# Tuning a minibinder against a RelE/ParE family toxin

The target is a bacterial RelE/ParE family toxin from a type II toxin-antitoxin system. Its binding site combines a strand near the N-terminus with helical surfaces that mix hydrophobic and charged side chains.

Target sequence: MNLRILVSAIEDLDLGRLFYERQGEGLGAYFLNSLFSEIDSLILYAGIHRKVFGYHRLIARRFPYGVYYRVEDDEVVVVWRVLDLRRSPARIRREVEG

Starting binder, 85 residues: MSKRRKRKKKLTPKEKELFDILFKIAKKIKNPKKRKELLKKVKKLREKGFTKAELRKLIYEILAEFGSDAKKYVDKLFALLDEID

This is the structural model for those sequences.
């Protein structure tokens, strides 16, 4: 299973990094490392997570973030968005579907 | 906004380091079309000037070509980007 991360999801990760880095030195790096570890798990576990708004959603264990992804052609996991779950559901829906 | 684009001044040491790293990383992109495109963008911004926003977007485009392997580069690239005015 190959893994692709869209530019939109890279941007989402960077925005999360900036948010946590403002809370304390090194927290941005910790956030990124944690989120990439969750994303790496999709190489093995893609497809088992519930769908929300037309995408599978992996709920990260250490940060309140959802990794929204699809499996294309049973060969590639495509990470579309990585969004803060503390946002309103309506906002998350718009960003994922948008 | 940023006034650094289009100036004749030399790159700062941090900017030089970031561009050197971006060149090295972009050379490793496996898709030949994307590799050629993104190397050209790195060269253009280095030679013609850039805004921080343009550089950030280029970094995202390059990282997106690596999937989970992007984790190898994200800490260094974003730390260097954060140090650029």
């Amino acid at each position: 299973m190959n893994l692709r991360i869209l530019v939109s999801a890279i941007e989402d990760l960077d925005l999360g990094r900036l948010f946590y880095e403002r809370q304390g030195e090194g927290l941005g790096a910790y956030f990124l490392n944690s989120l990439f570890s969750e994303i790496d798990s999709l190489i093995l576990y893609a497809g088992i997570h519930r769908k929300v708004f037309g995408y599978h959603r992996l709920i990260a264990r250490r940060f309140p973030y959802g990794v929204y992804y699809r499996v294309e052609d049973d060969e590639v996991v495509v990470v579309w968005r990585v969004l803060d779950l503390r946002r309103s559901p309506a906002r998350i829906r718009r960003e994922v579907e948008g | 906004m940023s006034k650094r684009r289009k100036r004749k001044k030399k790159l700062t040491p941090k900017e030089k380091e970031l561009f050197d790293i971006l060149f090295k990383i972009a050379k490793k992109i496996k898709n030949p079309k994307k590799r050629k495109e993104l190397l050209k963008k790195v060269k253009k911004l280095r030679e013609k000037g850039f805004t921080k926003a343009e550089l950030r977007k280029l970094i995202y485009e390059i990282l997106a070509e690596f999937g989970s392997d992007a984790k190898k580069y994200v800490d260094k690239l974003f730390a260097l980007l954060d140090e650029i005015d």

The binder's helix 4 lies against target V7, I10, E11 and D14, while helix 5 reaches L3, D14, R17, L32, F36 and D40. All structures here are modeled, so every binding effect is a prediction and none is a measurement. Each variant is built on the best design so far, called the reference.

## 1. F78R

Binder F78, in helix 5, packs against target D14, R17 and L32. The F78R variant is predicted to bind far less tightly than the reference. No reliable pose emerges, but a positive charge beside R17 and the hydrophobic L32 is plausibly a poor substitute for the ring.

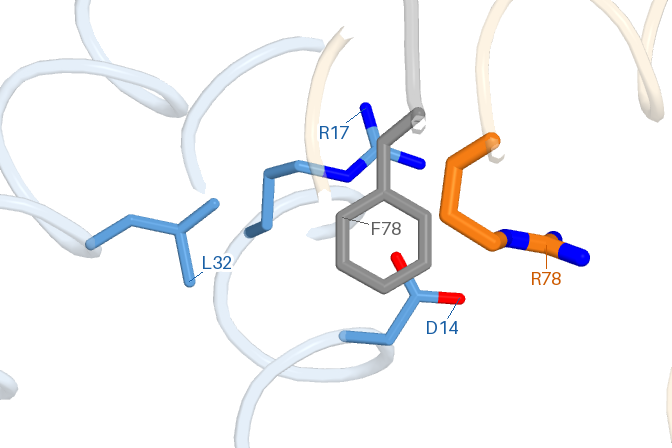
F78R near target D14, R17 and L32, with the old side chain gray, the new one orange and target residues blue. These views use one predicted model apiece and draw its polar contacts as dashes; a bond that most other predictions lack is treated as absent in the text.

## 2. A64L

Binder A64, in helix 4, rests on target V7. Leucine here yields a much looser predicted binder. The model cannot place it with confidence, perhaps because the gap next to V7 only has room for a small side chain.

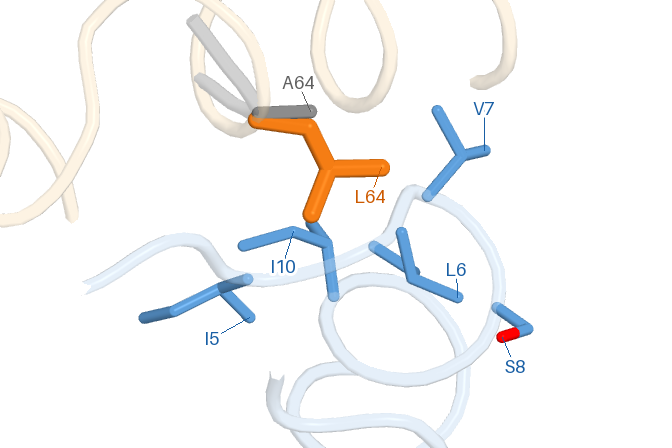
A64L laid onto the reference pose, near target I5, V7 and I10.

## 3. G67Y/S68G/D82Q

Binder G67, in a loop, grazes target L3, R4 and I5. In helix 5, S68 contacts L3 and hydrogen-bonds to D40, while D82 forms a salt bridge with R17. Judged against the reference, these mutations greatly diminish predicted binding.

Y67 packs against L3, I5, F36, I39 and D40, hydrogen-bonding to D40 and the F36 backbone, and binder D75 gains contact with A29. However, G68 makes no lasting contact, Q82 only brushes R17 and L18, binder A70 leaves F36, and F78 leaves L32. The gains apparently cannot cover the losses, though no single mutation can be blamed.

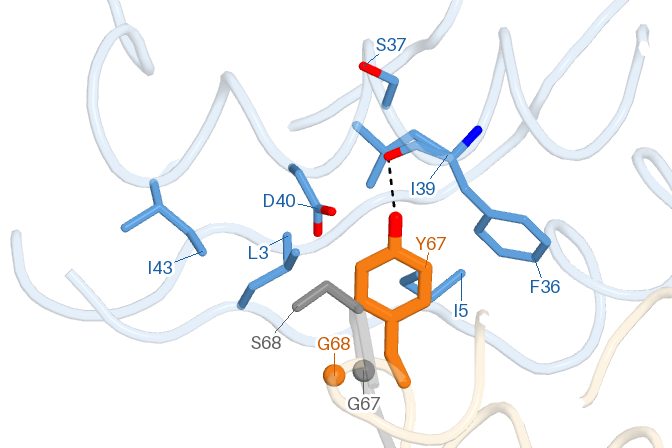
G67Y and S68G near target L3, I5, F36, I39 and D40.

## 4. A70K

Binder A70, in helix 5, sits against target F36. With A70K in place, predicted binding falls steeply, and no dependable pose is found. A long, charged lysine probably fits badly on this hydrophobic patch.

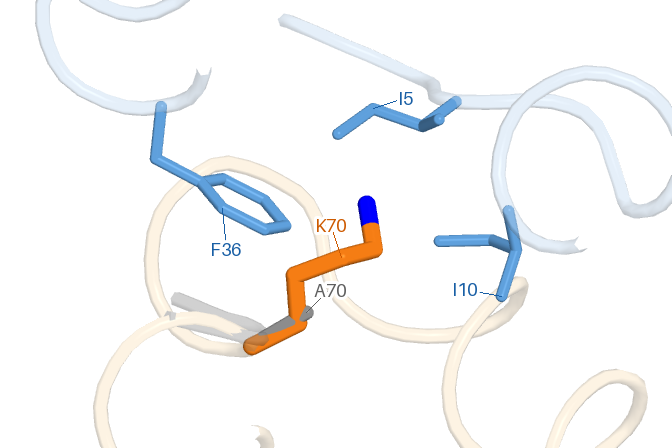
A70K laid onto the reference pose, near target I5, I10 and F36.

## 5. R56Y

Binder R56, in helix 4, makes a salt bridge with target D14, close to the like charge of R17. Changing it to tyrosine severely impairs predicted binding. The binder docks differently, with Y56 against R4 and I5 and hydrogen-bonded to the I5 backbone. The salt bridge may have helped hold the original orientation.

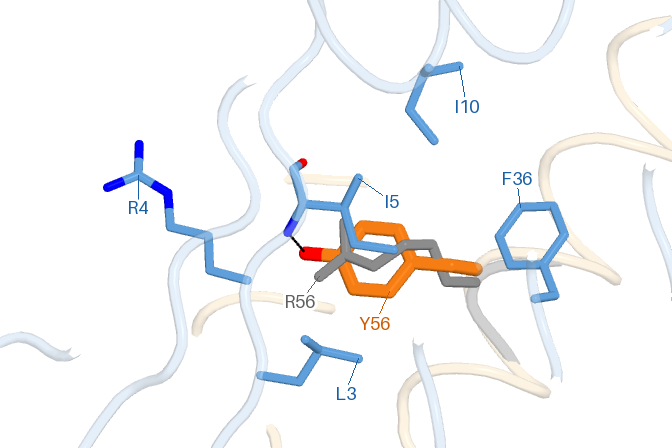
R56Y near target L3, R4 and I5, with the reference laid onto the variant's pose.

## 6. R56Y/D75G/F78A

This variant replaces binder R56, the partner of target D14, along with D75, which skims A29, L32 and N33 from helix 5, and F78, which covers D14, R17 and L32. It is predicted to bind less tightly than the reference.

The pose again changes, putting Y56 on R4 and I5, while G75 and A78 have no stable contacts. The drop is smaller than with R56Y alone, but a different pose says little about what positions 75 and 78 need in the original one.

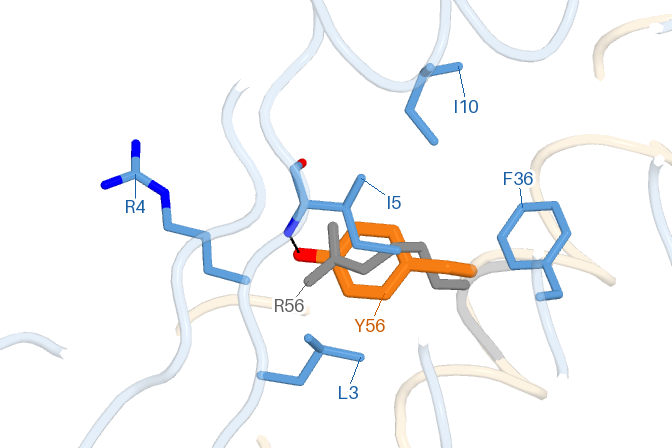
R56Y near target L3, R4 and I5, with the reference laid onto the triple variant's pose.

## 7. Y60R/S68G/L81F

Binder Y60, in helix 4, packs on target I10, E11 and D14 and hydrogen-bonds to D14. S68 touches L3 and D40, while L81, in helix 5, has no steady partner. The resulting binder is computed to be about as tight as the reference, which is kept.

R60 still packs on I10 and E11 and forms salt bridges with E11 and D14. G68 only grazes the target, F81 makes no lasting contact, and binder F78 slips off L32. Arginine seems compatible with this acidic patch, although the three effects could mask one another.

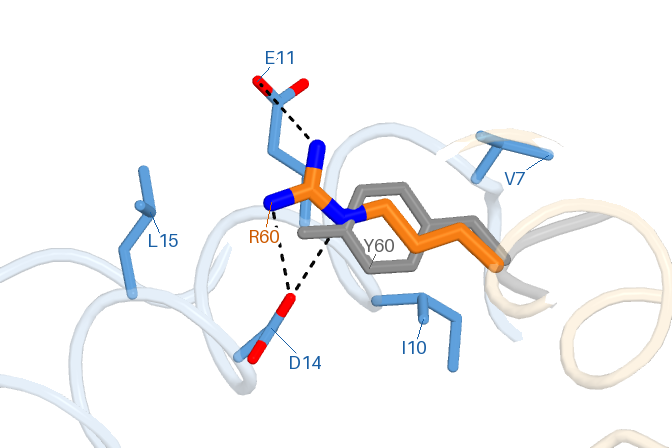
Y60R near target I10, E11 and D14.

## 8. L63I

Binder L63, in helix 4, packs against target I10. Relative to the reference, L63I sharply reduces predicted binding. I63 still reaches I10, but binder A70 loses F36. A change in side-chain shape may be enough to shift how the two helices sit.

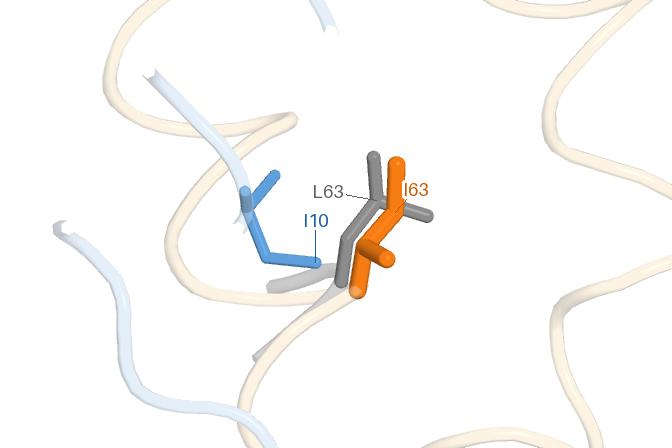
L63I beside target I10.

## 9. F78V

Here valine replaces binder F78, the ring that spans target D14, R17 and L32. Predicted binding drops a long way, and the model finds no convincing pose. Valine is hydrophobic, but probably too short to fill this space.

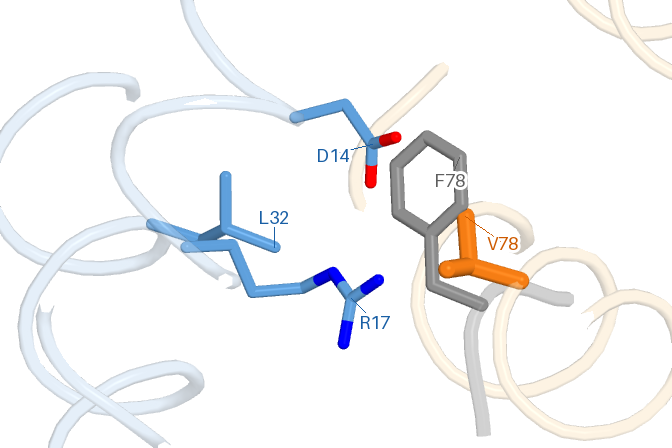
F78V near target D14, R17 and L32.

## 10. F78W

Binder F78 now becomes tryptophan, a larger aromatic for the spot among target D14, R17 and L32. The predicted effect is a major loss of binding. The binder takes another pose, with W78 packing on R4 and I5 and hydrogen-bonding to the I5 backbone. The original site may not accommodate the double ring.

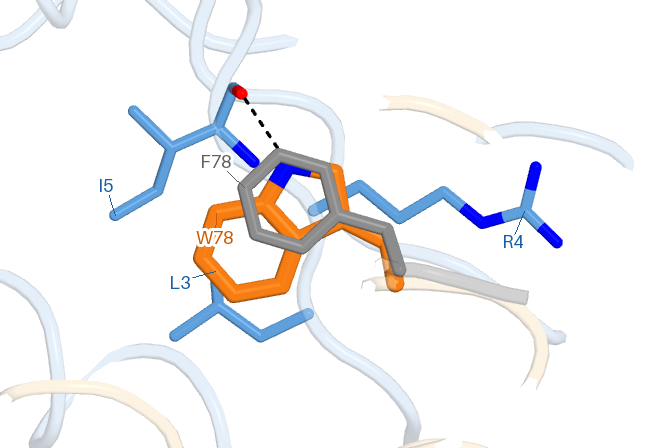
F78W near target L3, R4 and I5, with the reference laid onto the variant's pose.

## 11. D82S

Binder D82 pairs with target R17 from the far end of helix 5. The D82S variant is expected to bind much less tightly than the reference. Serine makes no steady contact, and the salt bridge from binder R56 to target D14 disappears too. This suggests a linked network in which D82 offsets R17's charge and lets R56 approach.

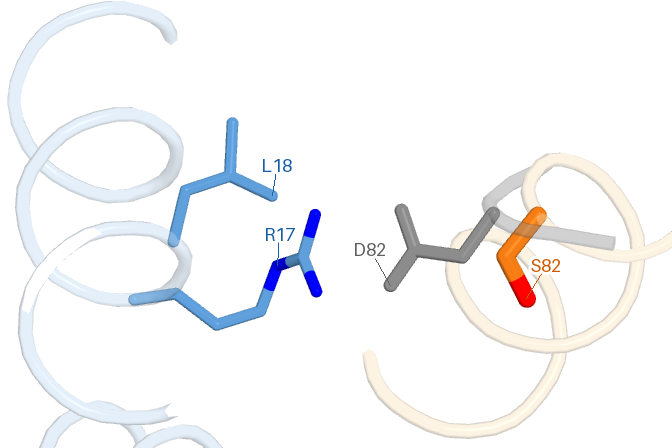
D82S near target R17 and L18.

## 12. Y60D

Binder Y60 lies over target I10, E11 and D14, hydrogen-bonding to the last. Aspartate here gives a far looser binder in the model. D60 still touches I10 and E11, but its negative charge sits near E11 and D14. Repulsion is a likely cause, consistent with arginine being tolerated in variant 7.

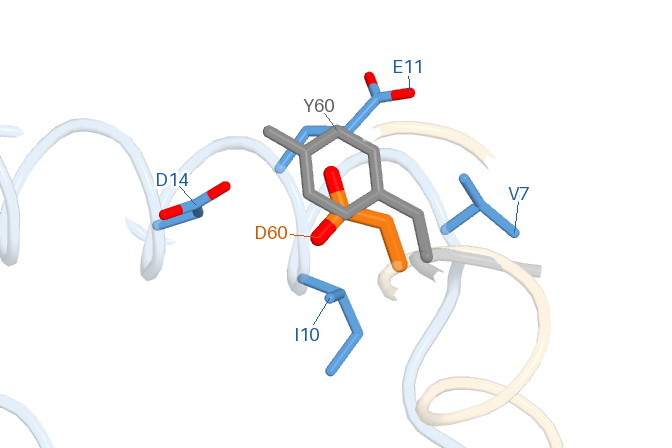
Y60D near target I10, E11 and D14.

## 13. F78L

Leucine takes the place of binder F78 and its contacts with target D14, R17 and L32. Compared with the reference, predicted binding is greatly weakened. L78 keeps D14 and R17 but misses L32, binder A70 loses F36, and R56 no longer sits near R17. Taken together, the mutations at 78 suggest that this site needs phenylalanine's particular size and flat shape.

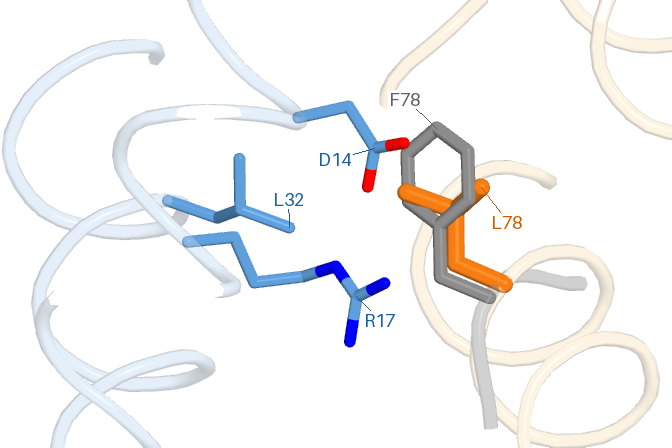
F78L near target D14, R17 and L32.

## 14. S68G

Binder S68, at the start of helix 5, touches target L3 and hydrogen-bonds to D40. With S68G alone in place, predicted binding rises, and this variant becomes the reference.

G68 gives up the hydrogen bond and only brushes L3, I5 and F36, so the contacts do not explain the gain. Glycine might ease the turn into the helix. The result also hints that the accompanying mutations held back variants 3 and 7.

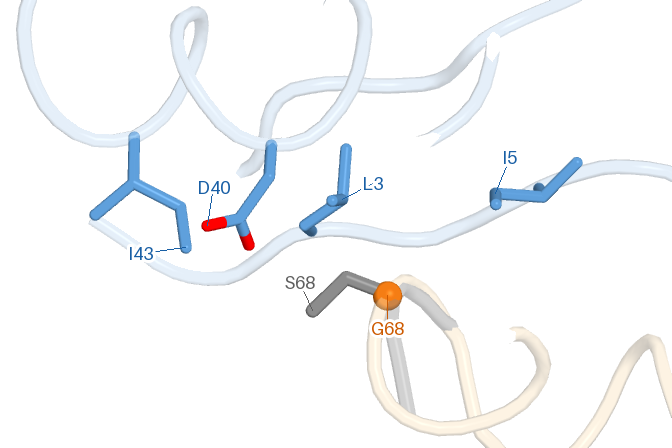
S68G near target L3, I5 and D40.

## 15. V74A

Binder V74, in helix 5, packs against target L32 and F36. Trimming it to alanine enhances predicted binding, and V74A joins S68G in the reference. A74 keeps F36 and lets go of L32. Alanine favors helices more than valine does, and its smaller size may also let the helix settle more comfortably.

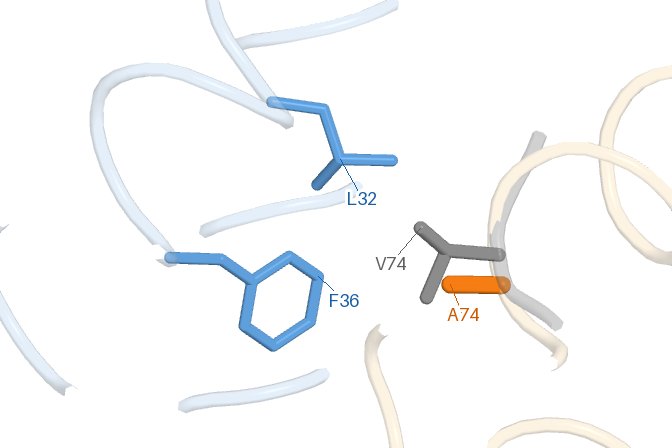
V74A near target L32 and F36.

## 16. L63F

Binder L63, the neighbor of target I10, becomes phenylalanine. This variant is predicted to bind far less tightly than the reference. F63 still packs on I10, and binder D75 gains a hydrogen bond to N33, so the contacts offer no clear explanation. As with isoleucine, the position may demand leucine's shape.

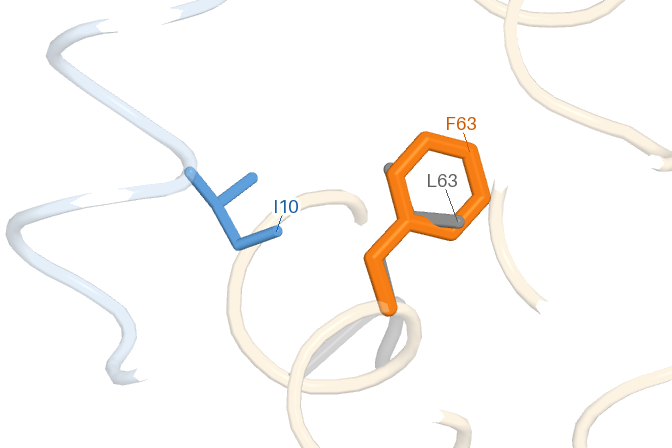
L63F beside target I10.

## 17. K6T/F50A/D75L

Binder K6, in helix 1, and F50, in a loop, make no steady target contact, while D75 skims target A29, L32 and N33. The three mutations produce a tighter predicted binder than the reference, and all are kept.

T6 and A50 remain without steady contacts, while L75 packs against A29 and L32. Replacing a charge with leucine on this hydrophobic surface is a plausible reason, but no variant separates D75L from the other two.

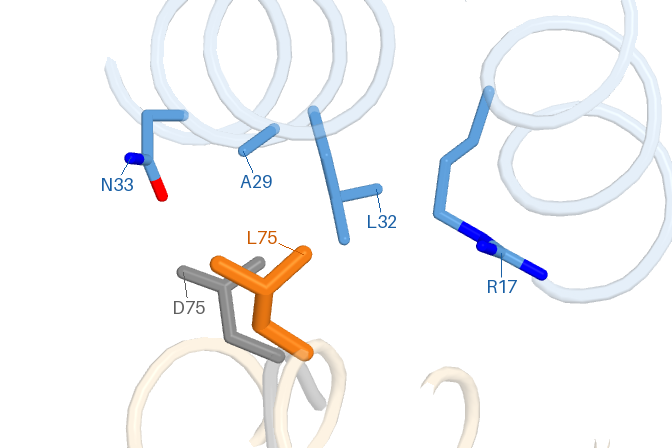
D75L near target A29, L32 and N33.

## The final design

The best design overall carries K6T/F50A/S68G/V74A/D75L. It has a confidently modeled interface and is predicted to bind far better than the starting binder.

Final sequence: MSKRRTRKKKLTPKEKELFDILFKIAKKIKNPKKRKELLKKVKKLREKGATKAELRKLIYEILAEFGGDAKKYALKLFALLDEID

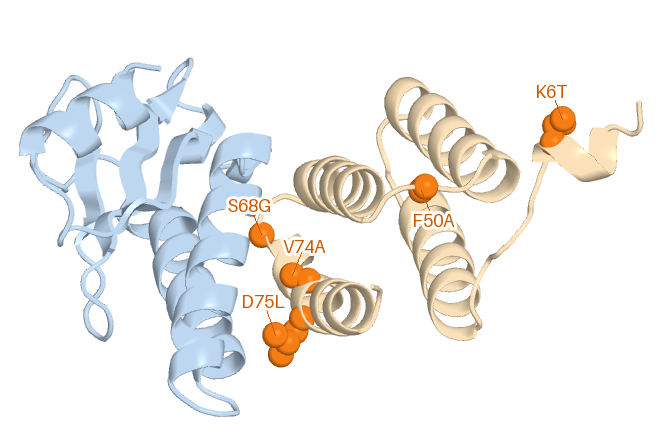
The final complex, with the target pale blue, the binder pale orange and the side chains that differ from the start as orange spheres.

## What this target wants

The predictions favor a charge network around target D14 and R17, supplied by binder R56 and D82, with phenylalanine at 78 reaching from these target residues to L32. Binder position 60 suits tyrosine, and possibly arginine, against E11 and D14. Binder K71 keeps a salt bridge to D40 in the final design, but was never varied.

On the hydrophobic surfaces, the models prefer leucine at binder position 63 against target I10, alanine at 64 against V7, and alanine at 70 and 74 against F36. Glycine is favored at 68. Leucine at 75 looks suited to A29 and L32, though it was only tested alongside other mutations.

The predictions argue against an acid at 60, long side chains at 64 or 70, neutral replacements at 56 or 82, and even conservative swaps at 63 or 78. On this target, fit and charge pairing appear to matter more than added bulk.